Engineer: The target is a bacterial Activator of Hsp90 ATPase homologue 1/2-like C-terminal domain-containing protein: MPRTDTASRVITAPLDRVWDALVDPAALAVWLPPAGMTGRFERFDARPGGSYRLVLTYADASGAPGKATADSDIVEARFVDIVPGVRVVQAVDFVSDDPANAGTMTMTWQVTAVAAGTRVDIVATDVPDGITAEDHAEGLASSLANLAAHTER

The starting design is a 64-residue minibinder: MKKIMTKEELIERLKIVVRNIKRHLQLQFFWGPVSGKSREERIEHFLNKLIAIIEEYEEQRKEQ

This is the structural model for those sequences.
Amino acid sequence: MPRTDTASRVITAPLDRVWDALVDPAALAVWLPPAGMTGRFERFDARPGGSYRLVLTYADASGAPGKATADSDIVEARFVDIVPGVRVVQAVDFVSDDPANAGTMTMTWQVTAVAAGTRVDIVATDVPDGITAEDHAEGLASSLANLAAHTER
Amino acid sequence: MKKIMTKEELIERLKIVVRNIKRHLQLQFFWGPVSGKSREERIEHFLNKLIAIIEEYEEQRKEQ
């Protein structure tokens, strides 16, 4: 059975501000990386059929900001659909010799205006079995917290 | 060249490497294969850094 993981958070910010943070590469480079990493887009094309390529740089022992080096990782996603002010649908391809870690996961970020601000829902479908539900839930919650911290300022 | 790594500095350097392992695992929650290195290769890279830091610490003590 294909696995679906979800997460949700009410962000105390106007929908337009939250939406801009989901589609603006300058904002995404700031809040999308895990805490302690820095991000820079080499490619960003937010439209159906487009994609992004993000260079993530680890902290080193000196604490200096990194550049794309042996201590950088590159991550990619494809944009399947973008409905302005409503949702962003992305596809992530997992390529592995181990079937538990292979396939295409779809991630949908949806924004909805609510009384307290904006509810953001993440729905990840076809999640590879190799990603545990516990780890994925932690990662999704962390990303929503980063988005909230970025937009509630 | 003669800078002596204290035990406190050793522990801090090791903690940075452990945190980077955790950061790498977090990438796998949103993105597919991390370009440039497999998950196993990146984790092995960080484990080798841990070993190298410990070896550096032990070698400096022999030179005292």

What does the site look like?

Analyst: The target offers hydrophobic strand residues such as Leu54, Leu56 and Val75, a helix bearing Asp135 and Glu138, a loop running from Tyr58 to Gly63, and the acidic pair Asp71 and Asp73. The binder meets it with two helices and their connecting loop. All structures and binding outcomes here are computed rather than measured.

Engineer: If the F30Y, P33K and R42L variant of the binder were made, would it lose grip on the target?

Analyst: Yes, its predicted grip loosens. Binder Phe30 starts against target Met107, Gly139, Leu140 and Ser143, Pro33 against target Phe94 and Val95, and Arg42 in a salt bridge with target Asp73. A buried hydroxyl or the lost charge could be costly, but the variant cannot be placed reliably. The start remains the working design.

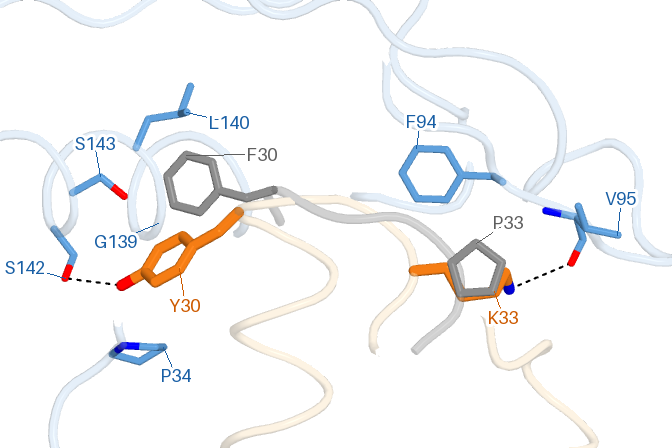
F30Y and P33K near target Phe94, Val95, Leu140 and Ser143, with old side chains gray, new ones orange and target residues blue. Here and below, any dashes link polar atoms that lie close in one sampled model; only those that persist from model to model count as bonds in the text.

Engineer: What consequence does L27D have for binding?

Analyst: Predicted binding becomes weaker, so leucine stays. Leu27, on the binder's first helix, nestles against target Pro34, Met37, Leu56 and Asp73. The variant's position is uncertain, but aspartate would bring a charge into a greasy patch beside another acid, probably a poor match on both counts.

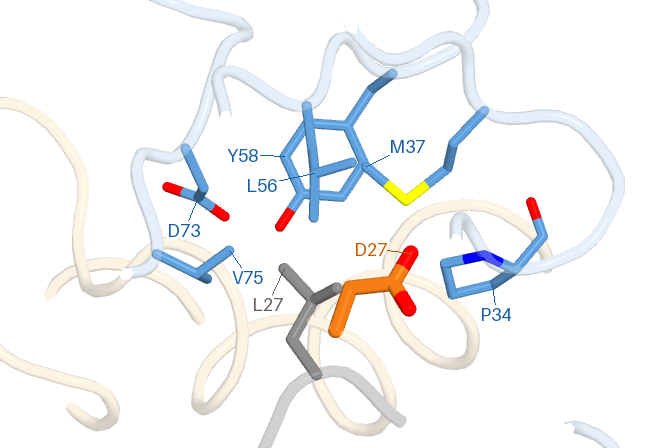
L27D, laid onto the earlier design's pose, with target Pro34, Met37, Leu56 and Asp73.

Engineer: What does F29K do to affinity?

Analyst: It raises predicted affinity greatly, and this becomes the working design. Binder Phe29, on the first helix, rests against target Asp135. Lysine keeps that contact and adds a salt bridge to target Glu138, so a positive charge seems to suit this acidic helix better than a ring. Next door, binder Phe30 gains target Leu32 and Trp109, and binder Trp31 gains target Leu54.

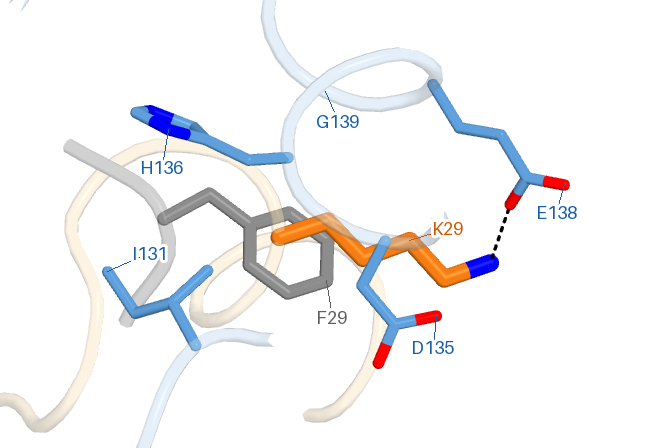
F29K with target Asp135, His136 and Glu138.

Engineer: Would a variant with N20D, H24F and K29M lose grip?

Analyst: Yes, its modelled grip loosens sharply, and none of these is kept. On the binder's first helix, Asn20 hydrogen-bonds to the backbone of target Ala59, His24 bonds to target Tyr58, and Lys29 pairs with target Glu138. No dependable arrangement emerges for the variant. Methionine cannot form that salt bridge, but any of the changes could contribute.

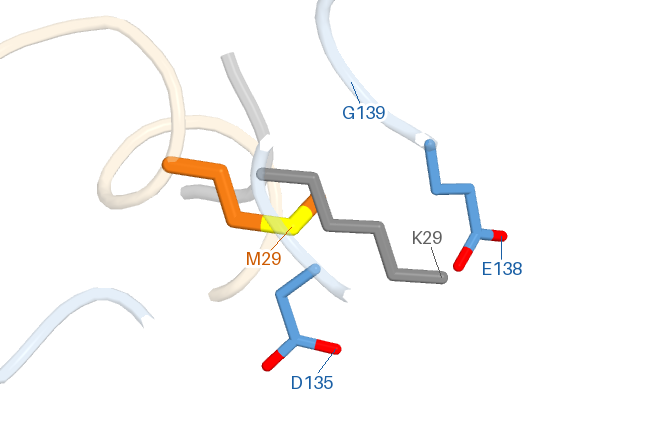
K29M with target Asp135, Glu138 and Gly139.

Engineer: What consequence do R13N and W31V have?

Analyst: Binding is predicted to weaken, so the working design stands. Both sit on the binder's first helix. Trp31 lies among target Leu32, Leu54, Leu56 and Val75 and hydrogen-bonds to target Tyr52, while valine reaches only Val75. Arg13 bonds to the backbone of target Ala61 and Ser62, while asparagine just leans on Ala61. Both replacements look too short for these jobs.

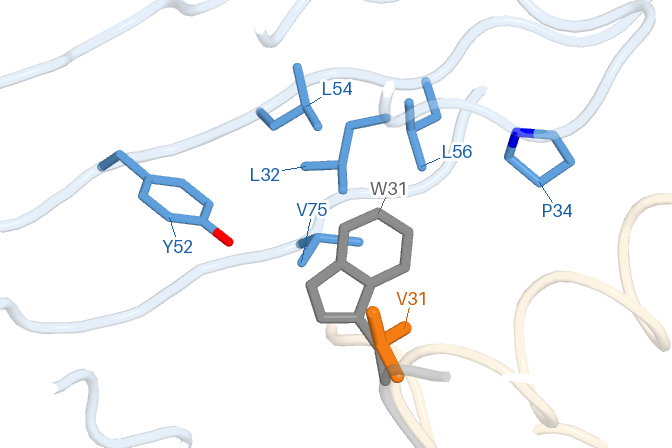
W31V with target Leu32, Tyr52, Leu54, Leu56 and Val75.

Engineer: What do W31M, P33S and F46P do to affinity?

Analyst: They lower predicted affinity greatly and are dropped. Besides the binder's Trp31, they replace its loop Pro33, which meets target Phe94, Asn101 and Ile131, and its Phe46, which meets target Tyr58 and Asp71. There is no trustworthy pose to inspect, but two aromatic side chains are gone, and proline may distort the second helix.

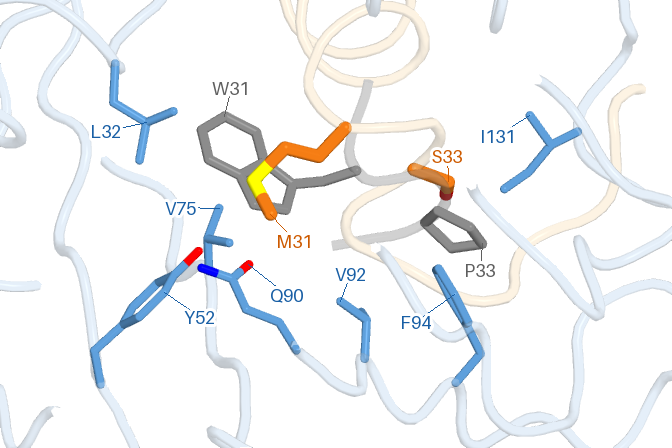
W31M and P33S with target Leu32, Tyr52, Val75, Phe94 and Ile131.

Engineer: Would F30L with F46N loosen the binder's grip?

Analyst: Yes, by a wide margin in the prediction, so both phenylalanines stay. Binder Phe30 occupies a pocket lined by target Leu32, Met107, Trp109, Gly139, Leu140 and Ser143. Leucine may underfill it, and asparagine at binder position 46 would offer target Tyr58 little nonpolar surface. That is inference, since the variant's placement is unresolved.

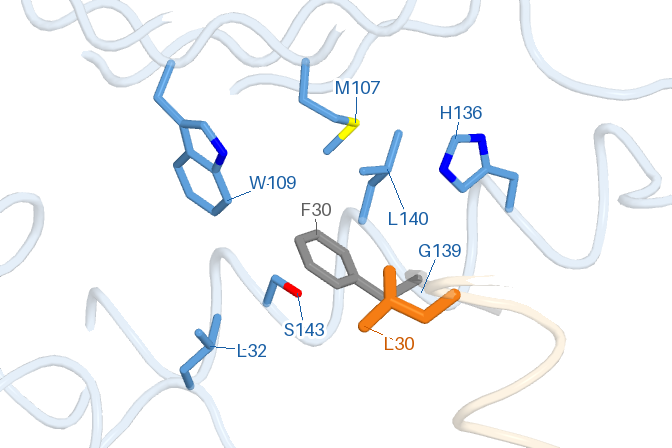
F30L with target Leu32, Met107, Trp109 and Leu140.

Engineer: How does binding respond to R23A and A52E?

Analyst: Predicted binding becomes stronger, and both join the working design. Binder Arg23, on the first helix, lies across target Gly36, Met37 and Tyr58 without a salt bridge, and alanine keeps only Met37. Position 52, on the second helix, has no lasting target contact either way. The contacts don't explain the gain, and neither change can be credited alone.

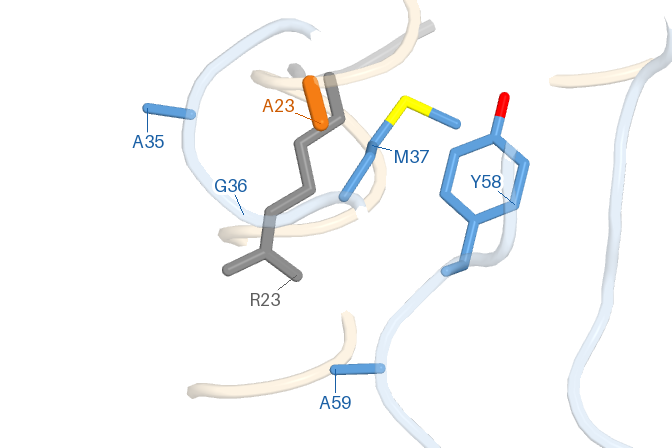
R23A with target Gly36, Met37 and Tyr58.

Engineer: What do R13A, L27V and H45I do to affinity?

Analyst: They lower computed affinity and are not carried forward. Binder Ala13 loses arginine's backbone bonds to the target loop, and Val27 keeps target Leu56 but trades Met37 for Pro34. On the binder's second helix, Ile45 gives up histidine's hydrogen bond to target Asp71, and binder Lys49 loses its salt bridge to the same acid. The missing polar links plausibly contribute.

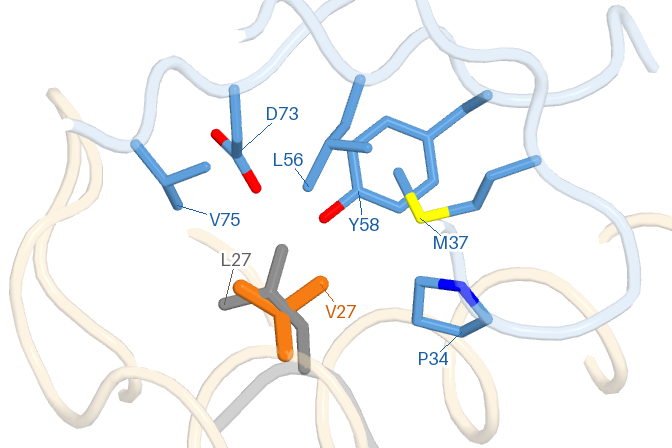
L27V with target Pro34, Met37 and Leu56.

Engineer: If the R42Y variant were made, would it lose grip?

Analyst: Yes, its grip is expected to loosen, so arginine stays. From the binder's second helix, Arg42 forms salt bridges with target Asp71 and Asp73 and bonds to the backbone of Ser72 between them. Tyrosine merely grazes target Tyr58 and Asp73. This acidic patch apparently prefers a positive charge to a neutral ring.

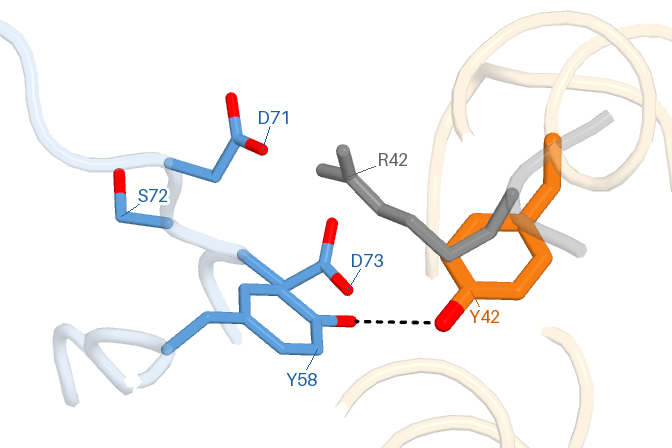
R42Y with target Tyr58, Asp71, Ser72 and Asp73.

Engineer: What consequence does P33N have for binding?

Analyst: Essentially none is predicted, and the working design keeps proline. In the binder's loop, Pro33 sits against target Phe94, Asn101 and Ile131, whereas asparagine only brushes the first two. Binder Ser35 picks up contact with target Asp73. Proline's snug fit therefore seems dispensable.

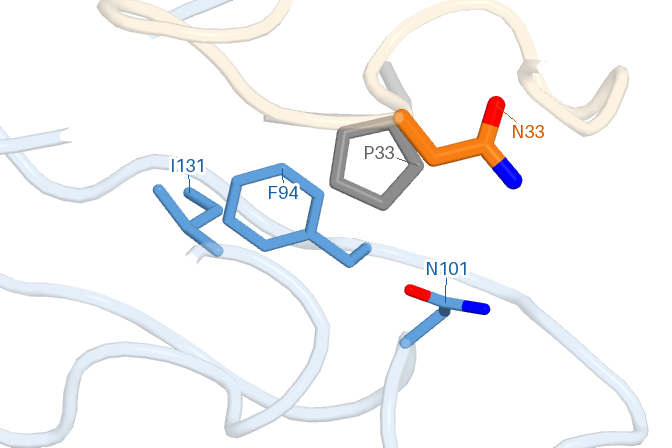
P33N with target Phe94, Asn101 and Ile131.

Engineer: What do H24A, W31F and P33D do to affinity?

Analyst: Nothing meaningful; predicted affinity holds steady, and they are not adopted. Binder Ala24 still touches target Tyr58 without the hydrogen bond, and Asp33 skims target Phe94. Binder Phe31 keeps target Leu32 and Val75 but loses Leu54, Leu56 and the bond to Tyr52. A smaller aromatic ring may be enough there, at least in this combination.

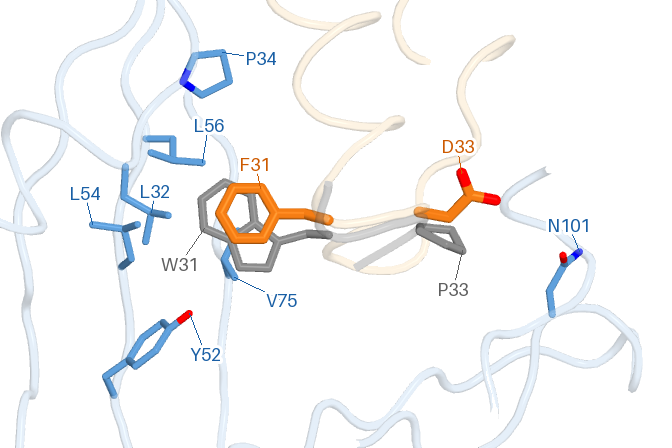
W31F and P33D with target Leu32, Tyr52, Val75 and Asn101.

Engineer: Would a variant carrying V17I, R39P and F46D lose grip?

Analyst: Yes, its modelled grip loosens, and it is set aside. Binder Ile17, on the first helix, meets target Ala61 more fully than valine, and position 39 has no regular contact before or after. Binder Asp46 loses the ring's contacts with target Tyr58 and Asp71, while binder Arg42 and His45 lose their bonds to target Asp73 and Asp71, respectively. The target's acids may be repelling the new charge.

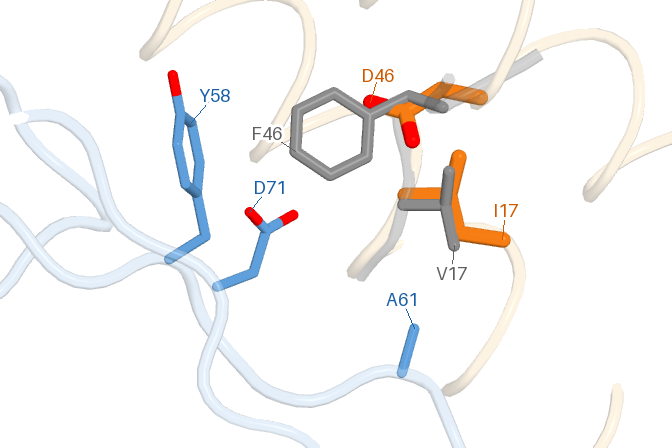
F46D and V17I with target Tyr58, Ala61 and Asp71.

Engineer: What follows for binding from I16E and K37A?

Analyst: Predicted binding becomes much weaker, so neither is kept. Binder Ile16, on the first helix, covers target Ala59 and Ala61, and glutamate retains only Ala59. In the binder's loop, alanine loses Lys37's faint contact with target Asp73. Both changes make the binder more negative against an acidic site, which may matter, since the modest contact losses hardly explain so large a drop.

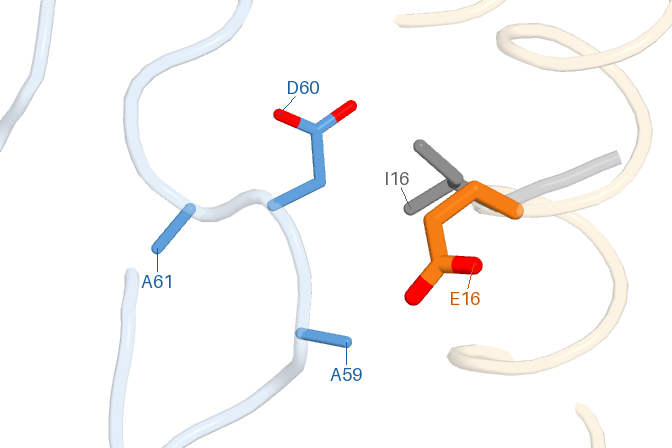
I16E with target Ala59, Asp60 and Ala61.

Engineer: What do G32P, P33S and F46V do to affinity?

Analyst: They lower predicted affinity steeply, and the working design stands. In the binder's loop, Pro32 settles against target Phe94, Pro128 and Ile131, where glycine makes little contact, and Ser33 bonds to the backbone of target Val95. Binder Val46, however, loses target Tyr58 and Asp71. The missing ring, or strain from a stiffer loop, may outweigh the new contacts.

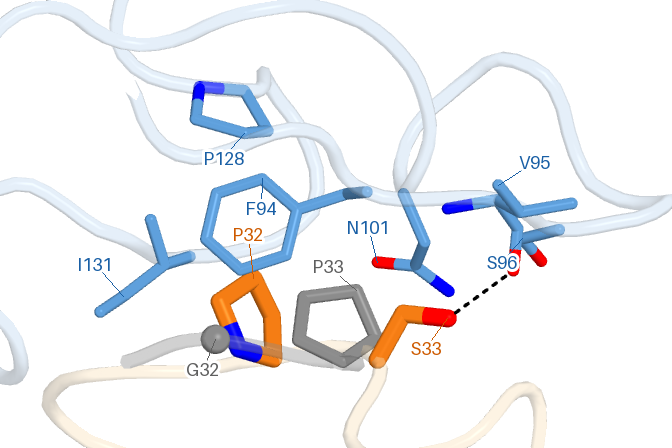
P33S and G32P with target Phe94, Val95, Pro128 and Ile131.

Engineer: Would the R39K variant lose grip?

Analyst: No, its computed grip stays about the same, and the working design is unchanged. Neither residue at this position on the binder's second helix holds a consistent contact with the target, and the charge is conserved, which fits the outcome.

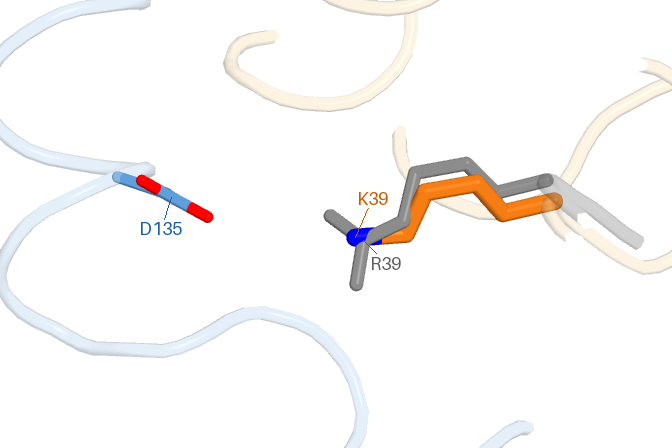
R39K with target Asp135.

Engineer: What consequence does H24A have by itself?

Analyst: None to speak of in the prediction, so histidine stays. Binder Ala24 keeps contact with target Tyr58 but cannot hydrogen-bond to it. Elsewhere, binder Arg42 loses its salt bridge to target Asp71, and the backbone of binder Phe30 gains a bond to target His136. Histidine's hydrogen bond seems either minor or compensated.

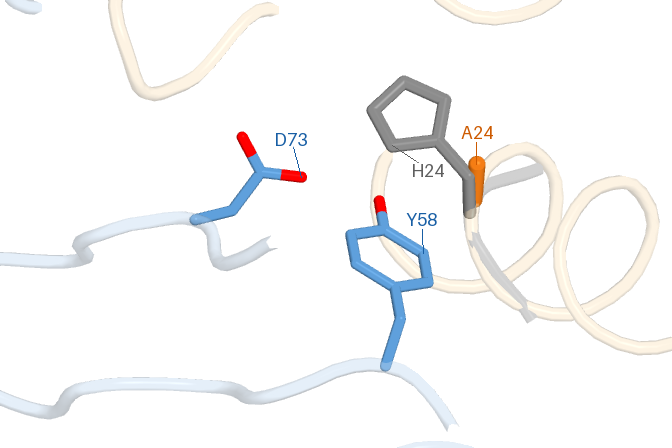
H24A with target Tyr58 and Asp73.

Engineer: What do H24Y, P33N and R39K do to affinity?

Analyst: They raise predicted affinity, and all enter the working design. Binder Tyr24 lies against target Tyr58 without histidine's hydrogen bond, Asn33 exchanges proline's packing for a bond to target Asn101, and Lys39 just reaches target Asp135. P33N and R39K are each neutral alone, which points toward the larger ring at position 24, but H24Y is not isolated and the changes may cooperate.

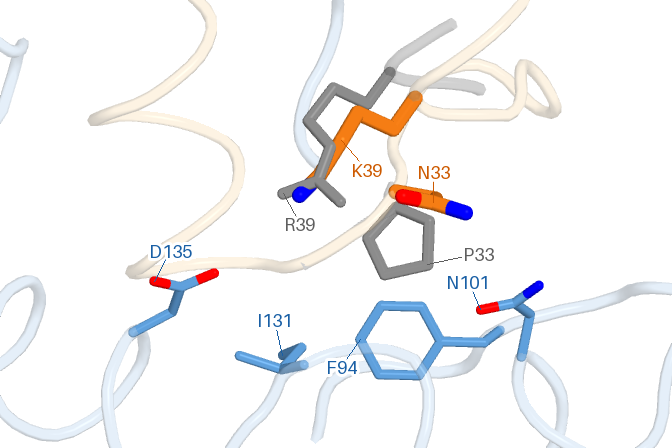
P33N and R39K with target Phe94, Asn101, Ile131 and Asp135.

Engineer: Which design comes out best overall?

Analyst: The one carrying R23A, H24Y, F29K, P33N, R39K and A52E, predicted to bind far better than the start: MKKIMTKEELIERLKIVVRNIKAYLQLQKFWGNVSGKSKEERIEHFLNKLIEIIEEYEEQRKEQ

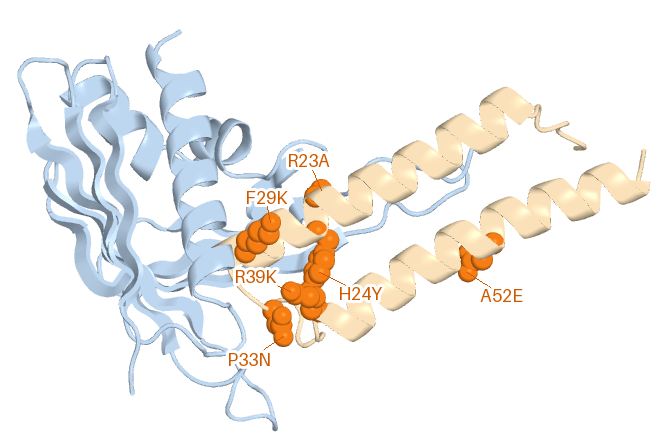
The whole final complex, with the target pale blue, the binder pale orange and side chains that differ from the start as orange spheres.

Engineer: So what does this target want from a binder?

Analyst: The predictions favor a hydrophobic centre flanked by positive charges. Binder Leu27 covers target Met37 and Leu56, Phe30 fills the pocket at target Met107 and Trp109, and an aromatic at position 31 meets target Leu32 and Val75. Binder Lys29 pairs with target Glu138, and Arg42 with target Asp71 and Asp73. The evidence is cleanest at positions 27, 29 and 42, each changed alone.

Around target Tyr58, the predictions favor rings at binder positions 46 and 24, though alanine is tolerated at 24. Binder Arg13, Ile16 and Asn20 hold the adjoining target loop, and binder His45 bonds to target Asp71, with support only from combined changes. Binder position 33 is more forgiving.

They disfavor an acid at binder position 27 and tyrosine in place of Arg42, as well as combinations that put acids at 16, 20 or 46, replace Phe30 or Phe46, or remove the aromatic ring at 31.